The target is [ribosomal protein bS18]-alanine N-acetyltransferase from Acetobacter.

Target sequence: MTVHVQEASVVYAPLLANIHTQCFGAGAQWDEAAIMALLSSPGVQAGLVMVKDQPAGFIMLRSVVDEAEVLTICILPEYRKRGLAQRLLAWCIQVGQHNGMQNLFLEVSVNNQSARALYEKQGFEKLGLRKKYYEDGSDALVLGRSCQAVSP

Starting nanobody, numbered sequentially: QVQLVESGGGMVQPGGSLRLSCAASGFTFSLWSMSWVRRAPGKGPEWVSYINNRGSWTDYADSVKGRFTISRDNAKNTLYLQMNSLKPEDTALYYCARGYFSGRSPKGDIWGQGTQVTVSS

Co-folded model of the target and the binder:
């Protein structure tokens, strides 16, 4: 199989920033310095998905006490719709399990139907709503799942 | 080293106001969410308020909603809690805490030593 996910240490910050820039608009992009600072922080880990040895996307999580949070997930446009986001989420859940986390959480815009469908398929459930969470005034769903349950 | 130091507590009459500060050092403050947690005499910890890393979203316990305002100044590495219309039941040791997500829970990976707020006649 030519697809695999590998952990990306701080030396990967330039690559991750390049990927992030291609996935988000200018106001939402994380530059290299921000990614480096995050990866140097306690409990932060990143997974880089590779297709035939080419970087295709990444996920970043932060583990605090007994809970983990997805900080970002992105797939380069040319690699979308190949199940790669699902592979990154699976890796993230396994990392949470290894770290002894009880739960994994994320926030997603109520308006992002494709991401919501992906998260539901991966066992995430609605836990709450954060009103006017995003700069455009849209609400965020708070989704969560157990790290200790078997992945779908 | 990573440190959080609270200040601004004191004695105040019911109906009064106080502003708490939490000075952060030893980590990149602007990348972390922050919470205020309080511990009243003889009781367990109670989550009070949350603010995300950018300061664009906040949340409050029902007991303080409308009276307390959480804010942050990322340029000064400082978290704030403006407390208005104080009541005797707000008497507690107030802590700031780093990095806890979800559940309106009194948890965090780094805590300050706390600052005492006493509301009495």

All structures and changes in binding described here are computed predictions, not laboratory measurements.

The first variant puts tyrosine in place of Asp109, in the binder's CDR3. The starting design is the template, and it has no reliable placement on the target, so its residues have no assignable contacts. Predicted affinity falls. Trading the small acid for an aromatic ring leaves the placement uncertain, and the mutation is dropped.

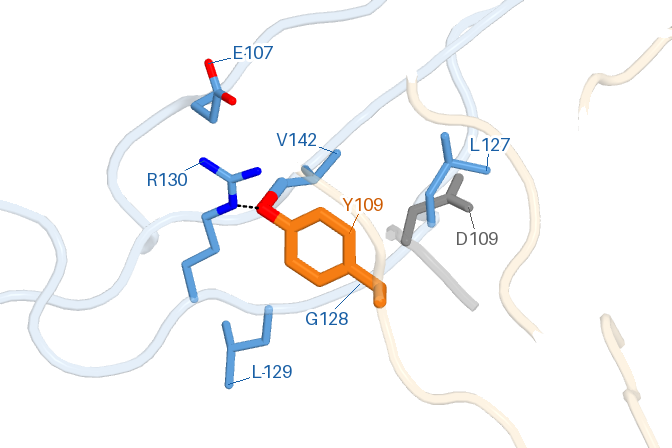
Tyrosine (orange) in place of Asp109 (gray), with the old binder overlaid on the new pose and target residues, including Glu107, Leu129 and Arg130, in blue. Here and below, any dashes link polar atoms that lie close in one sampled model; the discussion ignores those that don't recur across predictions.

Glutamine in place of Ser102 lengthens a polar side chain in the same loop. This lowers predicted affinity, and there is no dependable complex to show why.

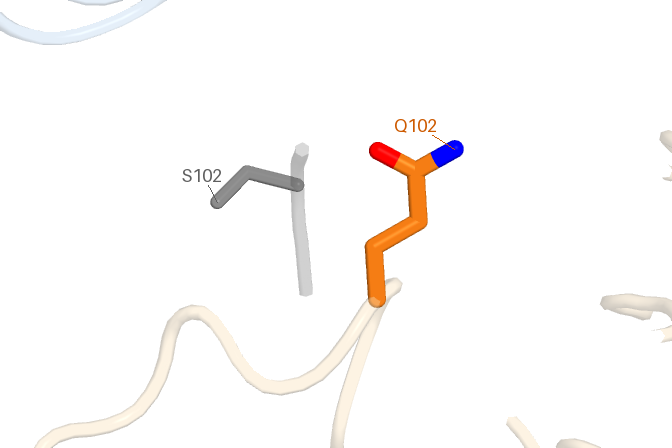
Glutamine in place of Ser102, overlaid, with no target residue close enough to draw.

Next comes histidine in place of Gly99, near the base of CDR3. Predicted affinity falls below the template's. The loop may need glycine's small size or flexibility, though the uncertain structure cannot confirm this.

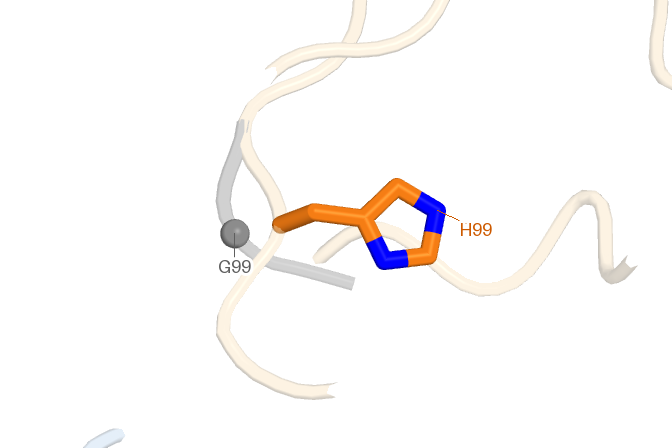
Histidine in place of Gly99, overlaid, with no target residue within drawing range.

Methionine in place of Phe101 exchanges a rigid CDR3 ring for a flexible hydrophobic chain. The result is a fall in predicted affinity, with the binder's position still unresolved.

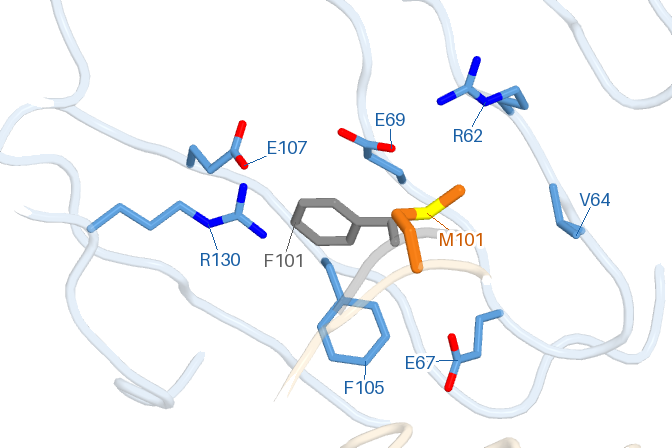
Methionine in place of Phe101, with target residues including Glu67, Glu69 and Phe105.

With leucine in place of Asp109, CDR3 loses a negative charge. Predicted affinity drops. Both leucine and tyrosine fare worse than the acid, but neither gives trustworthy contacts to explain the preference.

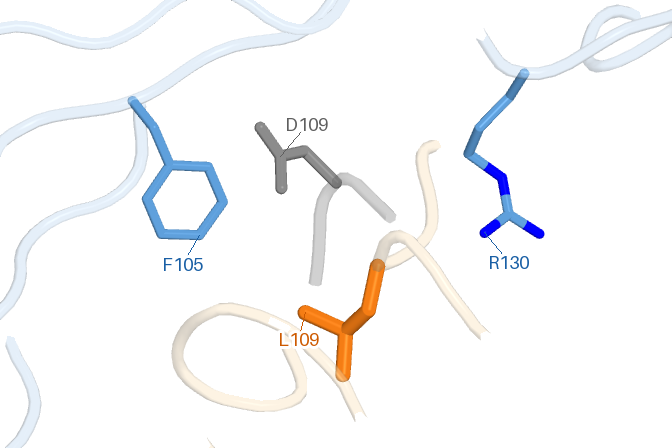
Leucine in place of Asp109, overlaid, beside target Phe105 and Arg130.

Lysine in place of Phe101 brings a positive charge to CDR3. Predicted affinity falls, and the docking remains doubtful. Together with the methionine result, this suggests that a flexible chain is a poor substitute for the ring.

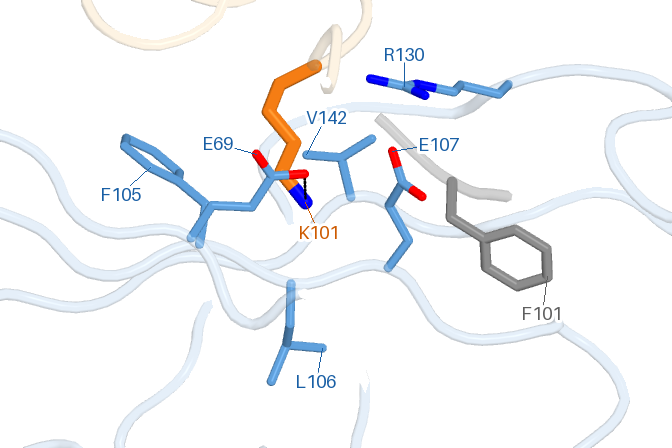
Lysine in place of Phe101, overlaid, near target Glu69, Phe105 and Glu107.

In CDR2, glutamate in place of Trp57 swaps a broad aromatic surface for an acid. The variant loses predicted affinity. Reduced packing is a possible cause, although no credible interface emerges.

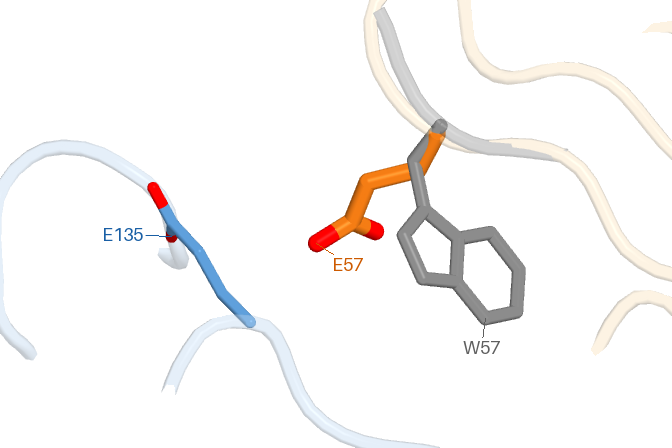
Glutamate in place of Trp57, overlaid, with target Glu135.

Tryptophan in place of Leu31 enlarges a hydrophobic side chain in CDR1. Predicted affinity declines, and the binder still has no settled site.

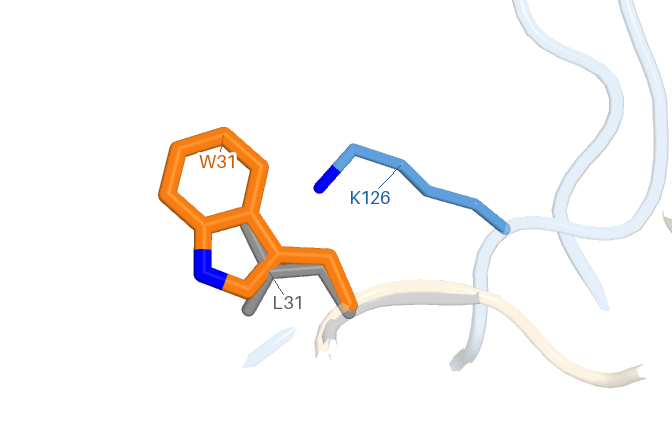
Tryptophan in place of Leu31, overlaid, with target Lys126.

Asparagine in place of Leu31 makes the same position polar. Here too predicted affinity falls, so the starting design remains the template. Leucine may offer a suitable balance of size and hydrophobicity, an inference made without reliable contacts.

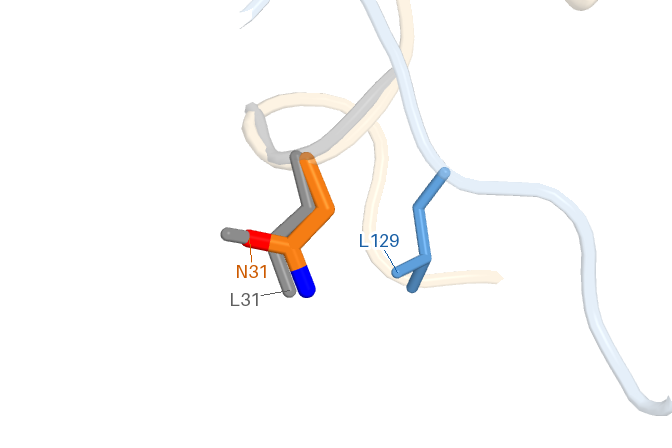
Asparagine in place of Leu31, overlaid, with target Leu129.

Also in CDR1, arginine in place of Ser33 replaces a short hydroxyl side chain with a long, charged one. Predicted affinity rises sharply, and this variant becomes the template. The binder now has a well-defined position, with Arg33 forming salt bridges to Glu69 and Glu107 on the target's strands. Target Arg62 and Arg130 are close by and share its positive charge, but attraction to the two acids appears to outweigh that repulsion. Arginine's reach and broad guanidinium group probably supply an anchor that serine cannot.

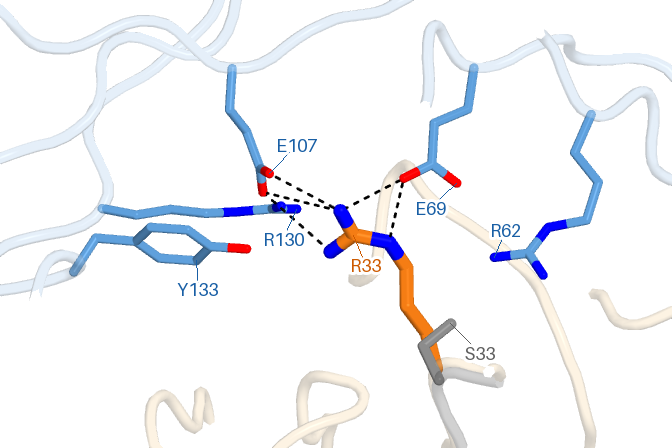
Arginine in place of Ser33, among target Arg62, Glu69, Glu107, Arg130 and Tyr133.

On this template, tyrosine in place of Phe101 adds a hydroxyl to the CDR3 ring. The phenylalanine rests against target Glu69, Phe105, Leu106, Glu107 and Val142, and its backbone hydrogen-bonds to Glu67 and Arg130. Predicted affinity falls. Tyrosine gains a hydrogen bond to Glu107 but loses the backbone bonds and the Leu106 contact. Accommodating the hydroxyl may shift the residue, so that the new bond costs more than it returns. Phenylalanine stays, having also outperformed methionine and lysine.

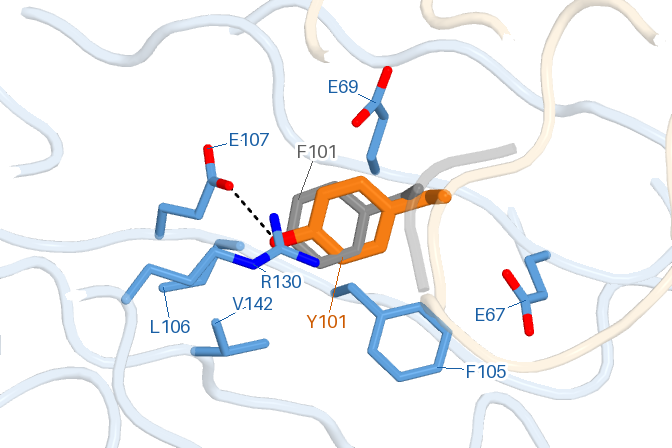
Tyrosine in place of Phe101, with target residues including Glu67, Phe105, Glu107 and Arg130.

Asparagine in place of Gly103 adds a side chain at a CDR3 position with no consistent target contact. Predicted affinity rises, and the mutation joins Arg33 in the template. Asn103 hydrogen-bonds to target Arg130, and the binder's Phe101 now also packs against that arginine. A neutral amide can accept a hydrogen bond from a guanidinium group, and replacing glycine may also steady the loop.

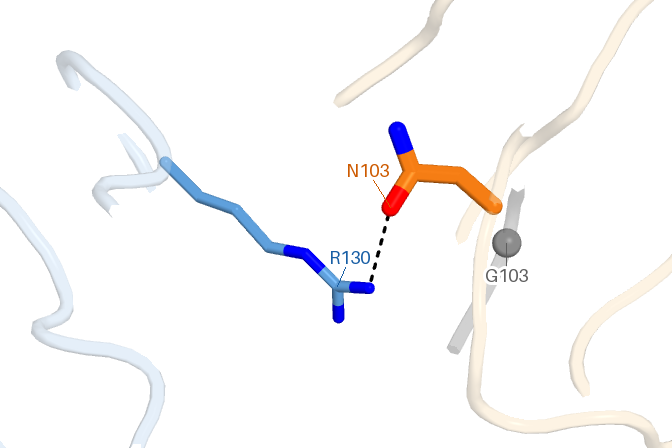
Asparagine in place of Gly103, beside target Arg130.

The next variant has arginine in place of Tyr100. This CDR3 tyrosine lies against target Val65 and Glu67 and hydrogen-bonds to Asp66 and Glu67. Predicted affinity is essentially unchanged, so tyrosine is kept. Arginine forms salt bridges with both acids and extends the packing to target Val64. Charged groups must shed water to pair up, which may be why these bridges do no better than the bonds they replace.

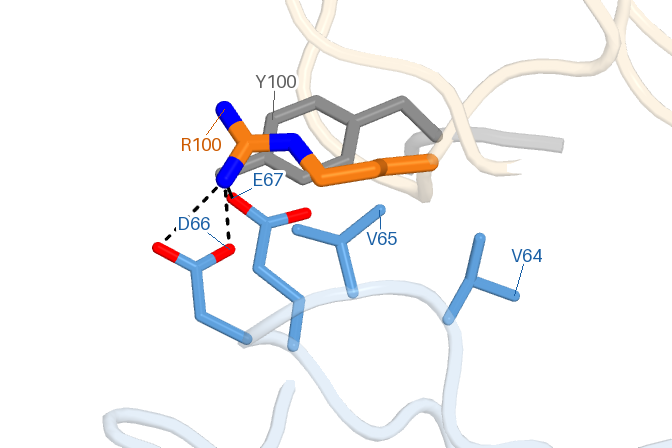
Arginine in place of Tyr100, along target Val64, Val65, Asp66 and Glu67.

Aspartate in place of Asn52 changes the charge, but hardly the shape, of a CDR2 residue that leans on target Tyr133. A rise in predicted affinity carries it into the template. Asp52 keeps the Tyr133 contact, while binder Trp57 loses a hydrogen bond to the backbone of target Lys131, and binder Phe101 loses its packing against Leu106 and Arg130. These contacts do not explain the gain. One possibility is that a negative charge suits a region where binder Arg33 and target Arg130 come together.

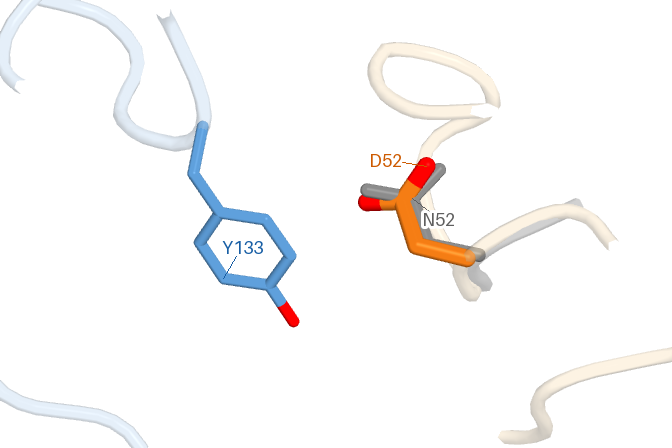
Aspartate in place of Asn52, next to target Tyr133.

Lysine in place of Arg33 retains the positive charge of the CDR1 residue that bridges target Glu69 and Glu107. Predicted affinity falls steeply. Lysine is modelled with the same salt bridges and the same positive neighbours, so the contacts alone do not account for the loss. Arginine's flat head spreads its charge and donates hydrogen bonds over a wider span, which may hold both acids better than lysine's compact amine.

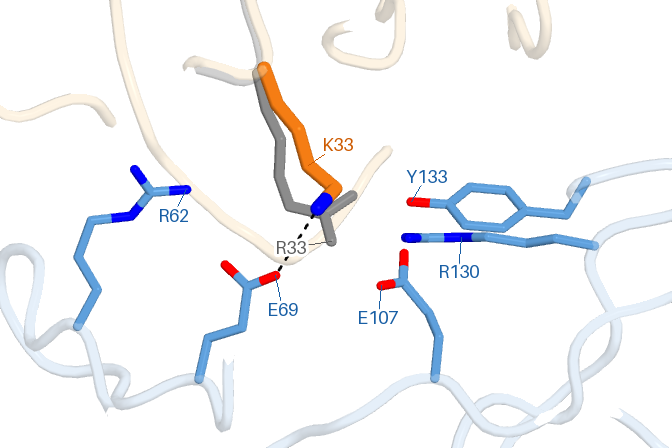
Lysine in place of Arg33, with target Arg62, Glu69, Glu107, Arg130 and Tyr133.

Tryptophan in place of Tyr50 enlarges a CDR2 ring that only grazes target Arg130. There is a large fall in predicted affinity. Tryptophan packs against Arg130, and contacts change elsewhere. Binder Trp32 trades target Ser41 for Val64, binder Leu31 picks up Ala37, and binder Trp57 regains its bond to the Lys131 backbone, while binder Tyr100 loses its hydrogen bond to Glu67. Such scattered changes suggest that the bigger ring nudges the whole binder into a poorer fit.

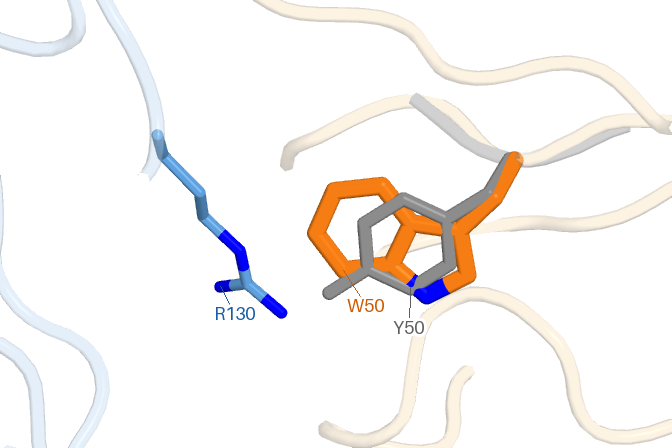
Tryptophan in place of Tyr50, beside target Arg130.

Lysine in place of Arg54 alters a CDR2 residue that rests on Glu135, in a target loop. Predicted affinity holds about level, and the template keeps arginine. Lysine only brushes target Gly27 and Glu135, so the original contact probably contributes little. The same exchange is very costly at position 33, a reminder that how conservative a mutation is depends on its surroundings.

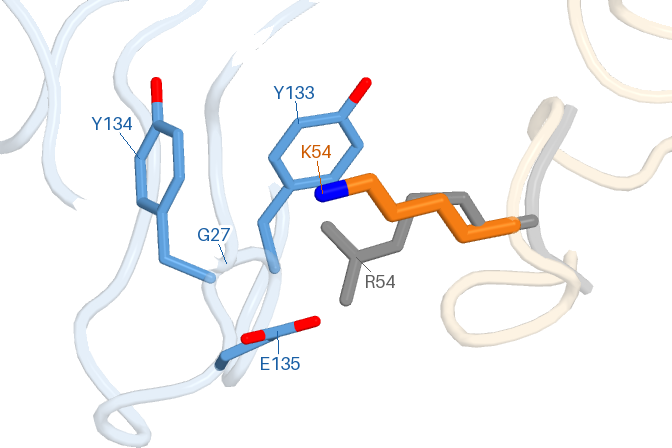
Lysine in place of Arg54, with target Gly27, Tyr133, Tyr134 and Glu135.

Serine in place of Arg33 restores the starting residue where the template pairs with target Glu69 and Glu107. Predicted affinity drops by a wide margin. Serine makes no lasting target contact, and binder Trp32 loses Ser41, although binder Leu31 gains Ala37 and binder Trp57 bonds to the Lys131 backbone. Asp52 and Asn103 apparently cannot make up for the missing arginine.

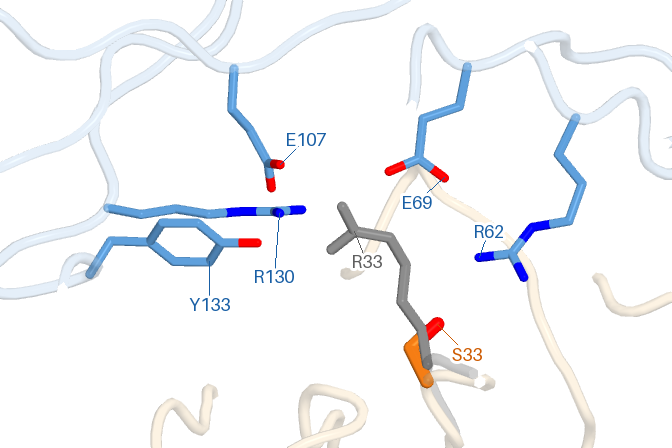
Serine in place of Arg33, with target Arg62, Glu69, Glu107, Arg130 and Tyr133.

The best design overall carries arginine in place of Ser33, aspartate in place of Asn52 and asparagine in place of Gly103. Its interface is modelled with confidence, and its predicted affinity is far above that of the start.

Final sequence: QVQLVESGGGMVQPGGSLRLSCAASGFTFSLWRMSWVRRAPGKGPEWVSYIDNRGSWTDYADSVKGRFTISRDNAKNTLYLQMNSLKPEDTALYYCARGYFSNRSPKGDIWGQGTQVTVSS

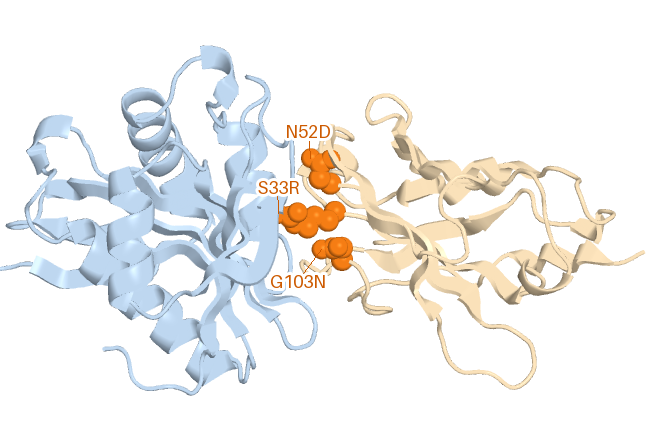
The whole final complex, with the target pale blue, the binder pale orange and the side chains that differ from the start as orange spheres.

Against this target, the predictions favor above all an arginine at binder position 33, bridging target Glu69 and Glu107. They also favor phenylalanine at 101, with its ring against target Phe105 and Val142 and its backbone bonded to Glu67 and Arg130. Asparagine at 103 offers target Arg130 a hydrogen-bond partner, and aspartate is preferred to asparagine at 52, beside target Tyr133. Position 100 can meet target Asp66 and Glu67 with either tyrosine or arginine, and position 54 accepts arginine or lysine.

Around this core, the predictions favor keeping binder Leu31 against target Ala34 and Leu38, binder Trp57 against Arg130 and Tyr133, binder Ser102 bonded to Glu67, and the binder's Gly99 and Asp109, though alternatives to these come only from uncertain complexes. The changes most to avoid, for predicted affinity, are lysine or serine at 33 and the extra bulk of tryptophan at 50, followed by a flexible chain or an added hydroxyl at 101.